Scientist: The target is a molybdopterin oxidoreductase from Chloroflexota.

Target sequence: MAAEKKHFVCVVCPIGCEIDVVYDGSEIISMEGNKCEKSEEFVRQELIGPMRILTTTVRIQGSRLPVIPVRTDKSVPKRLFPRMMKQLRRIKLQAPVNMLDVVARDVLHTGANIIATRTMLRE

Starting minibinder: SYKRQILEILEAIKPPKEENGGEIDKDFMENFIDLVKERYPKEILDKLRKAAKESKTFKEFIEKFKELS

This is the structural model for those sequences.
């Protein structure tokens, strides 16, 4: 992956440093504007949090297939995917379910909903 | 058949364009297998696990699963 640039406002201390970073993946190549040693840790945490759409499945009963495909309706931190999937394992939908039906709202306080990506008819 | 049902599910999982060809996640596979394990025999589930281990992308995973079965 080629090196990228990103601007941060550090929230670790009350100063609120504005930090410019050149990085490759989660590795910091250079950093300017930081005023305390904890700002590097703050930046590293931000860099390991790529945002992605979660695509997965949820249990459904009353249909020909045992699961229905779902996705988040917006990008969420990828680091949350295991926790999101674990929470969704508690859900068992009842057919029929229409495409775009909201299956779960505001998962893990991300503001993202889980929506069905296929219609599943009652068997 | 069981293979046809599983492929129907997997092919219906169409990620948005930013995830088209995206990297397969081991947590996704363990979650998927756990959700369907009582519906399908262990032999098919083991083939799913093998395909997932040998693949880097979701598209490769589907193609590999077709080959193993």

Colleague: All structures and binding outcomes here are computational predictions, and none has been measured.

Scientist: What happens with binder Glu30 to Arg?

Colleague: The ranking is about the same, so Glu30 stays. Neither side chain at this helix 2 position holds a contact with the target, which may explain why reversing the charge matters little.

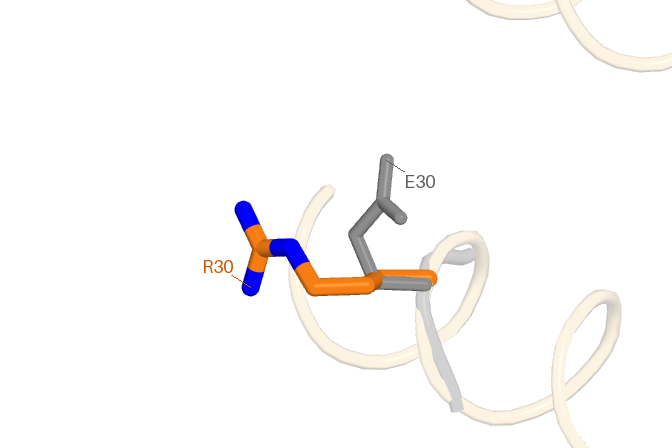
Binder Glu30 to Arg, with the old side chain gray and the new one orange; target residues, otherwise blue, are too distant to appear. The close-ups each come from a single predicted structure, whose polar contacts are dashed; the text follows the consensus of the predictions, so the two can differ.

Scientist: And Ile9 to Val, in the binder's first helix?

Colleague: That is a predicted loss, so Ile9 stays. Valine still touches target Leu65 and Val67 but, being one carbon smaller, probably fills the space less well. Binder Arg39 also loses its hydrogen bond to the backbone of target Arg64.

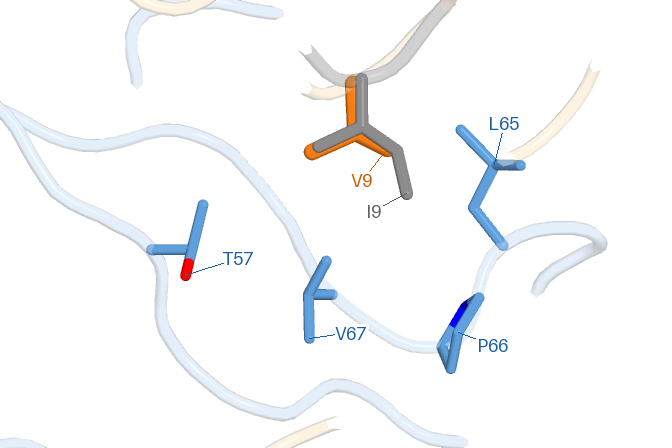
Binder Ile9 to Val, beside target Thr57, Leu65, Pro66 and Val67.

Scientist: What about Glu18 to Ser, further along that helix?

Colleague: Predicted affinity is essentially unchanged, and the substitution is not kept. Neither residue engages the target steadily. The salt bridge from binder Glu8 to target Arg118 disappears, as does binder Arg39's hydrogen bond, so losing that bond need not be costly.

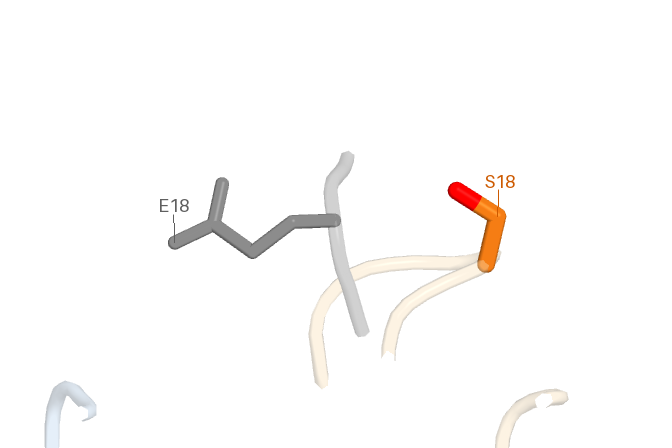
Binder Glu18 to Ser, with the old binder overlaid on the new pose.

Scientist: Suppose the binder takes Glu8 to Asn together with Leu35 to Lys?

Colleague: The variant ranks far worse and is dropped. Glu8 forms salt bridges with target Arg64 and Arg118, while Leu35, in helix 2, lies against target Thr57, Arg59 and Val67. The variant cannot be placed reliably on the target. Removing an acid and adding a base near arginines could both hurt, but their effects cannot be separated.

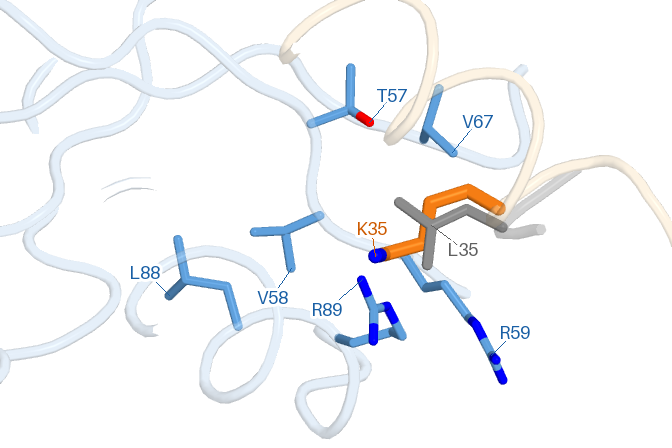
Binder Leu35 to Lys, near target Thr57, Arg59, Val67 and Arg89.

Scientist: How about binder Glu19 to Phe with Val36 to Asp?

Colleague: A large predicted loss, so neither is kept. Glu19 only grazes target Arg52, Val36 rests against target Val67, and neither replacement finds a lasting partner. The binder shifts, trading several contacts. Putting a charge against hydrophobic Val67 is a plausible cause, though either substitution could contribute.

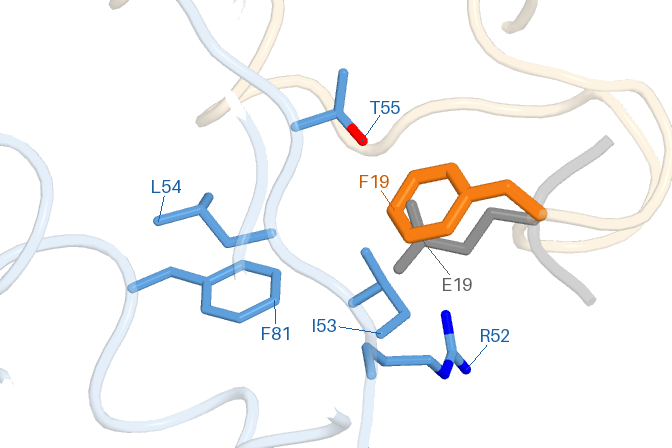
Binder Glu19 to Phe, near target Arg52, Ile53, Leu54, Thr55 and Phe81.

Scientist: What does binder Leu35 to Glu do?

Colleague: It is expected to enhance affinity and becomes the best design so far. Glutamate preserves leucine's packing against target Thr57, Arg59 and Val67 and reaches Arg89. It adds a hydrogen bond to Thr57 and a backbone hydrogen bond with Arg59. An acid that can also pack seems well suited to a site flanked by arginines.

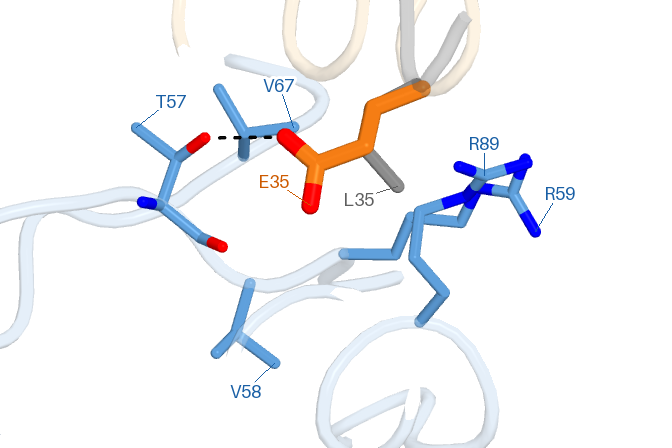
Binder Leu35 to Glu, among target Thr57, Arg59, Val67 and Arg89.

Scientist: On that background, what about Glu23 to Asn in the binder's loop?

Colleague: It is computed to be unfavorable, so Glu23 remains. Neutral asparagine gives up the salt bridge to target Lys78, and neighboring binder Ile24 and Asp25 lose touch with target Thr55 and Phe81. The charge pair may help anchor the loop.

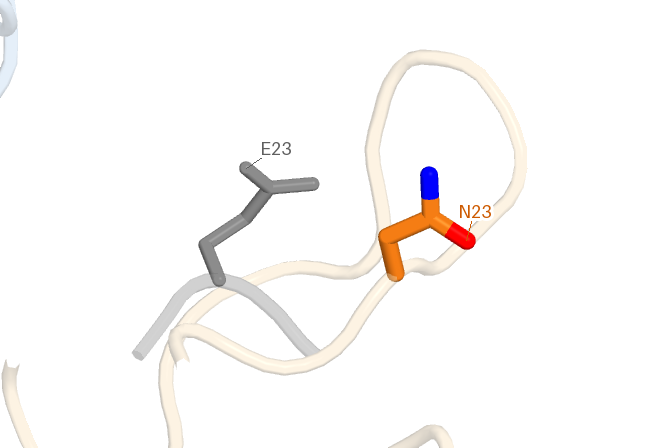
Binder Glu23 to Asn, with the old binder superimposed on the new pose.

Scientist: And binder Ile9 to Gly?

Colleague: It ranks far worse and is discarded. Isoleucine covers target Leu65, Pro66 and Val67, whereas the glycine variant has no dependable binding position. Glycine removes the hydrophobic side chain and may also loosen the helix. As with valine, less bulk fares worse.

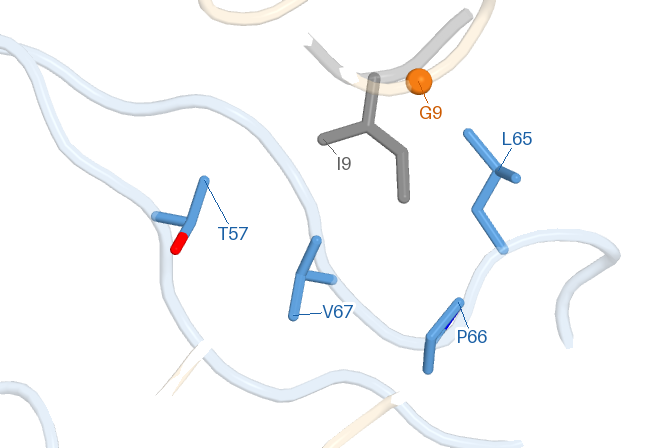
Binder Ile9 to Gly, beside target Thr57, Leu65, Pro66 and Val67.

Scientist: What comes of Phe32 to Met plus Glu35 to Lys, both in binder helix 2?

Colleague: The pair is expected to reduce affinity sharply and is rejected. Phe32 touches target Val67 and Glu35 hydrogen bonds to target Thr57, but the variant's placement is too uncertain to assign contacts. Repulsion from target Arg59 and Arg89 would fit both Lys35 variants, although neither isolates the lysine.

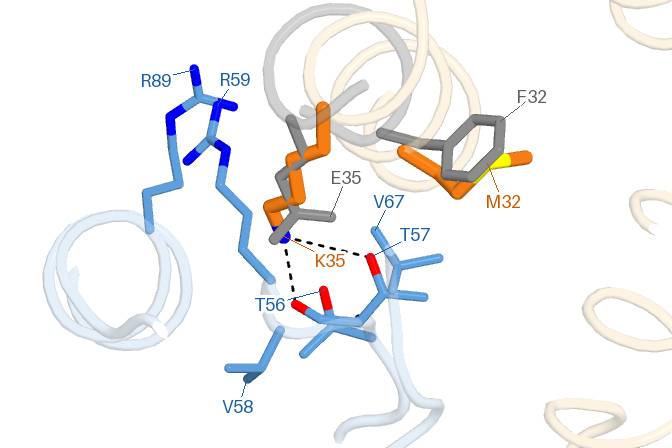
Binder Phe32 to Met and Glu35 to Lys, near target Thr57, Arg59, Val67 and Arg89.

Scientist: How does Lys17 to Met fare, in binder helix 1?

Colleague: It brings a predicted gain and is carried forward. Lysine has no stable partner, while methionine settles against target Thr55, whose methyl group may suit a nonpolar neighbor. Binder Pro16 moves from target Ile53 to Thr55, and binder Asn20 gains a hydrogen bond to the Ile53 backbone, though some packing earlier in the helix is lost.

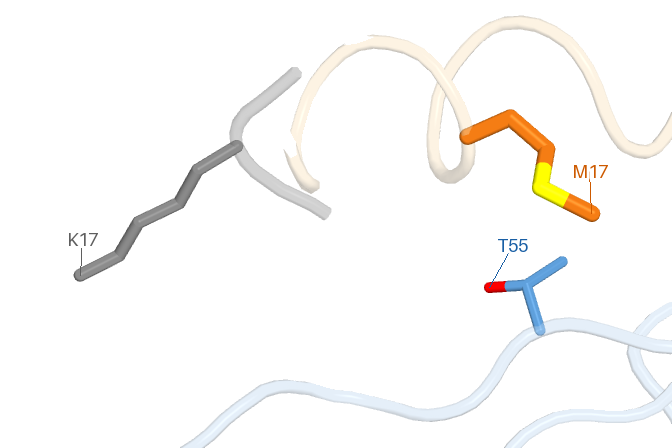
Binder Lys17 to Met beside target Thr55, with the old binder overlaid on the new pose.

Scientist: And Glu67 to Lys, in binder helix 4?

Colleague: It is computed to be neutral, so Glu67 stays. Neither residue makes a persistent contact with the target.

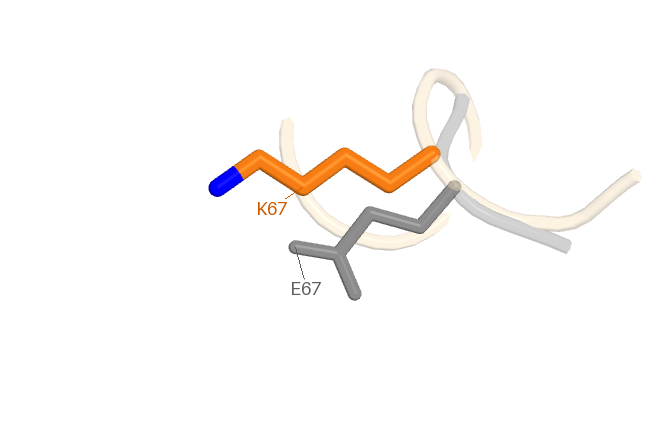
Binder Glu67 to Lys, with no target residue near enough to draw.

Scientist: What about the same reversal in helix 1, binder Glu8 to Lys?

Colleague: Here the predicted loss is large, and Glu8 is retained. Contact with target Leu65 survives, but the salt bridge to target Arg64 gives way to two positive charges close together, the likely cause. Binder Arg39 also loses its bond to that arginine's backbone.

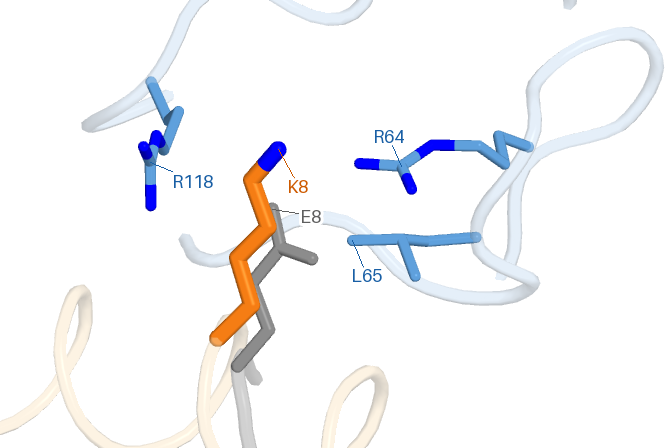
Binder Glu8 to Lys, beside target Arg64, Leu65 and Arg118.

Scientist: What follows from Asn31 to Gln, in binder helix 2?

Colleague: The variant ranks worse and is set aside. Both amides touch target Met85, and the longer glutamine also reaches target Arg89. However, binder Glu35 stops packing against target Thr57, so the extra reach may disturb a more useful contact.

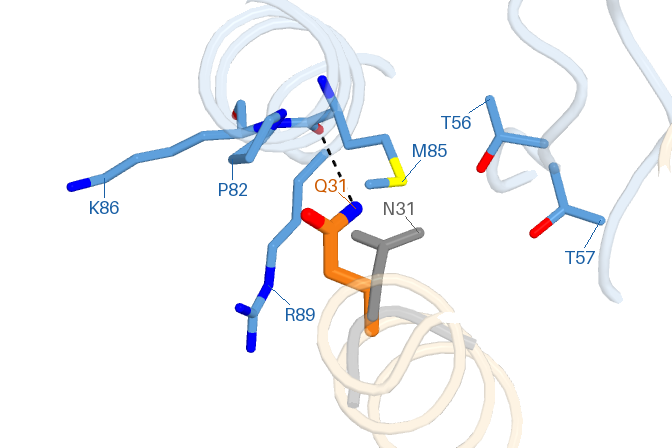
Binder Asn31 to Gln, near target Thr56, Thr57, Met85 and Arg89.

Scientist: And binder Asn31 to Leu?

Colleague: That is also computed to be unfavorable, leaving Asn31 in place. Leucine likewise meets target Met85 and Arg89, and despite new contacts elsewhere, binder Glu35 again loses its packing with target Thr57. A polar and a nonpolar replacement behave alike, suggesting that asparagine's compactness matters.

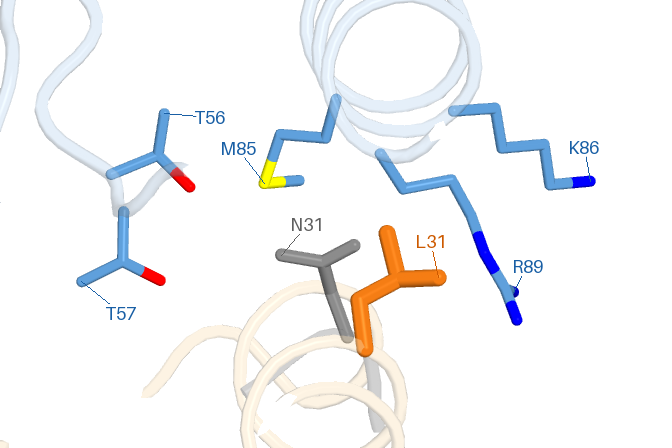
Binder Asn31 to Leu, near target Thr56, Thr57, Met85 and Arg89.

Scientist: How about Ile13 to Leu with Pro15 to Ile, in binder helix 1?

Colleague: The pair ranks better and gives the best design so far. Leu13 keeps isoleucine's contacts with target Thr55 and Pro69 and adds Thr57. Position 15 has no steady contact either way, though replacing proline could stabilize the helix. Neither substitution can be credited alone.

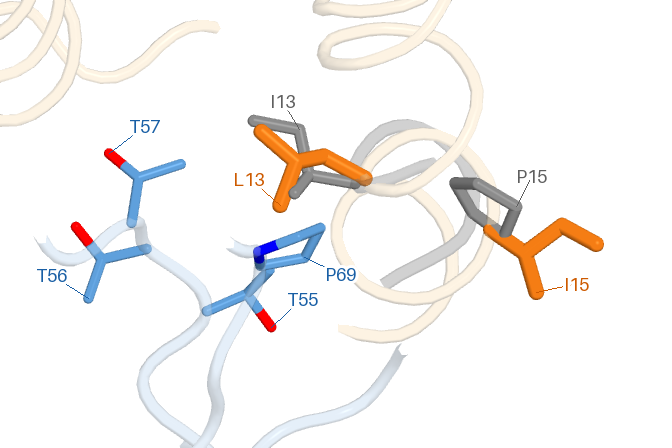
Binder Ile13 to Leu and Pro15 to Ile, with target Thr55, Thr56, Thr57 and Pro69.

Scientist: What does binder Glu35 to Val do?

Colleague: It is expected to reduce affinity, so Glu35 stays. Valine still touches target Arg59 and Val67 but loses both the packing and the hydrogen bond with target Thr57, and binder Arg39's bond goes too. Hydrophobic contact alone seems to serve this site less well.

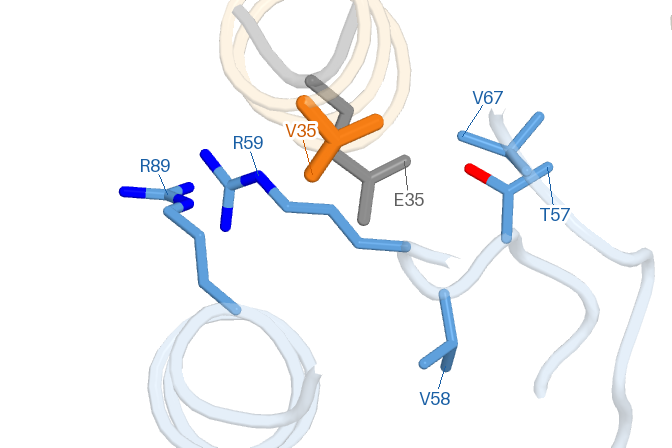
Binder Glu35 to Val, among target Thr57, Arg59, Val67 and Arg89.

Scientist: And binder Leu13 to Thr?

Colleague: It is computed to be strongly unfavorable and is not kept. The smaller, polar threonine touches target Thr55 and Pro69 but misses Thr57. Binder Met17, Asn20 and Asp27 also lose their respective contacts with target Thr55, Ile53 and Pro82, suggesting that leucine helps seat the surrounding region.

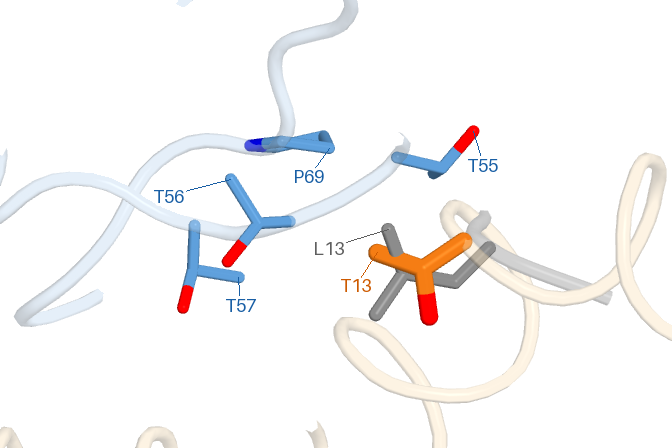
Binder Leu13 to Thr, beside target Thr55, Thr56, Thr57 and Pro69.

Scientist: What about Asp27 to Glu, in binder helix 2?

Colleague: The ranking hardly moves, so Asp27 stays. Both acids rest against target Pro82, and the extra length adds no contact.

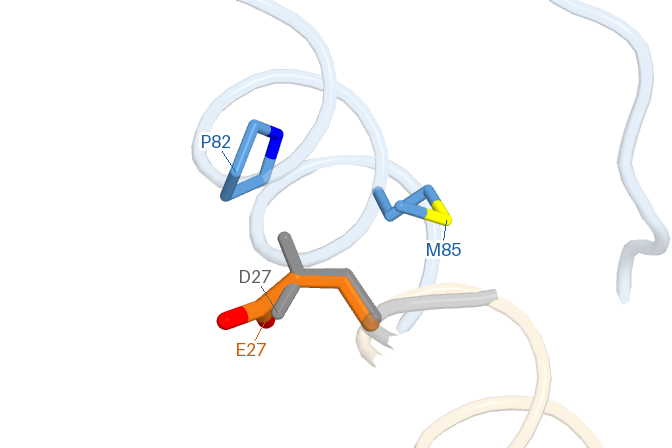
Binder Asp27 to Glu, near target Pro82 and Met85.

Scientist: Which design comes out best overall?

Colleague: The one carrying Leu35 to Glu, Lys17 to Met, Ile13 to Leu and Pro15 to Ile. It ranks far better than the start, and its interface is predicted with confidence.

Final sequence: SYKRQILEILEALKIPMEENGGEIDKDFMENFIDEVKERYPKEILDKLRKAAKESKTFKEFIEKFKELS

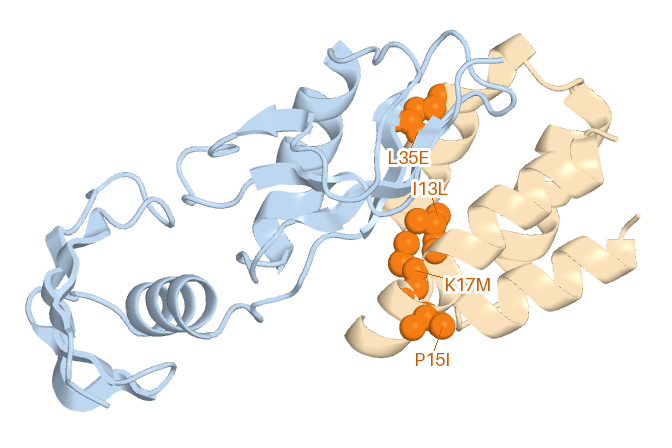
The final complex, with the target pale blue, the binder pale orange and the substituted side chains as orange spheres.

Scientist: So what does this target want from a binder?

Colleague: The predictions favor substantial hydrophobic side chains along the target's strands: binder Leu13 over Thr55, Thr57 and Pro69, binder Met17 against Thr55, and binder Ile9 and Val36 against Val67. They also favor acids facing the target's basic residues: binder Glu8 at Arg64, binder Glu23 near Lys78 in an intermediate design, and binder Glu35 beside Arg59, where it hydrogen bonds to Thr57. Binder position 31 does best with compact asparagine.

They disfavor shrinking binder positions 9 or 13, enlarging 31, removing the acid at 23 or 35, and placing a positive charge at 8. Lysine at 35 and aspartate at 36 also look risky, though both appear only in paired substitutions.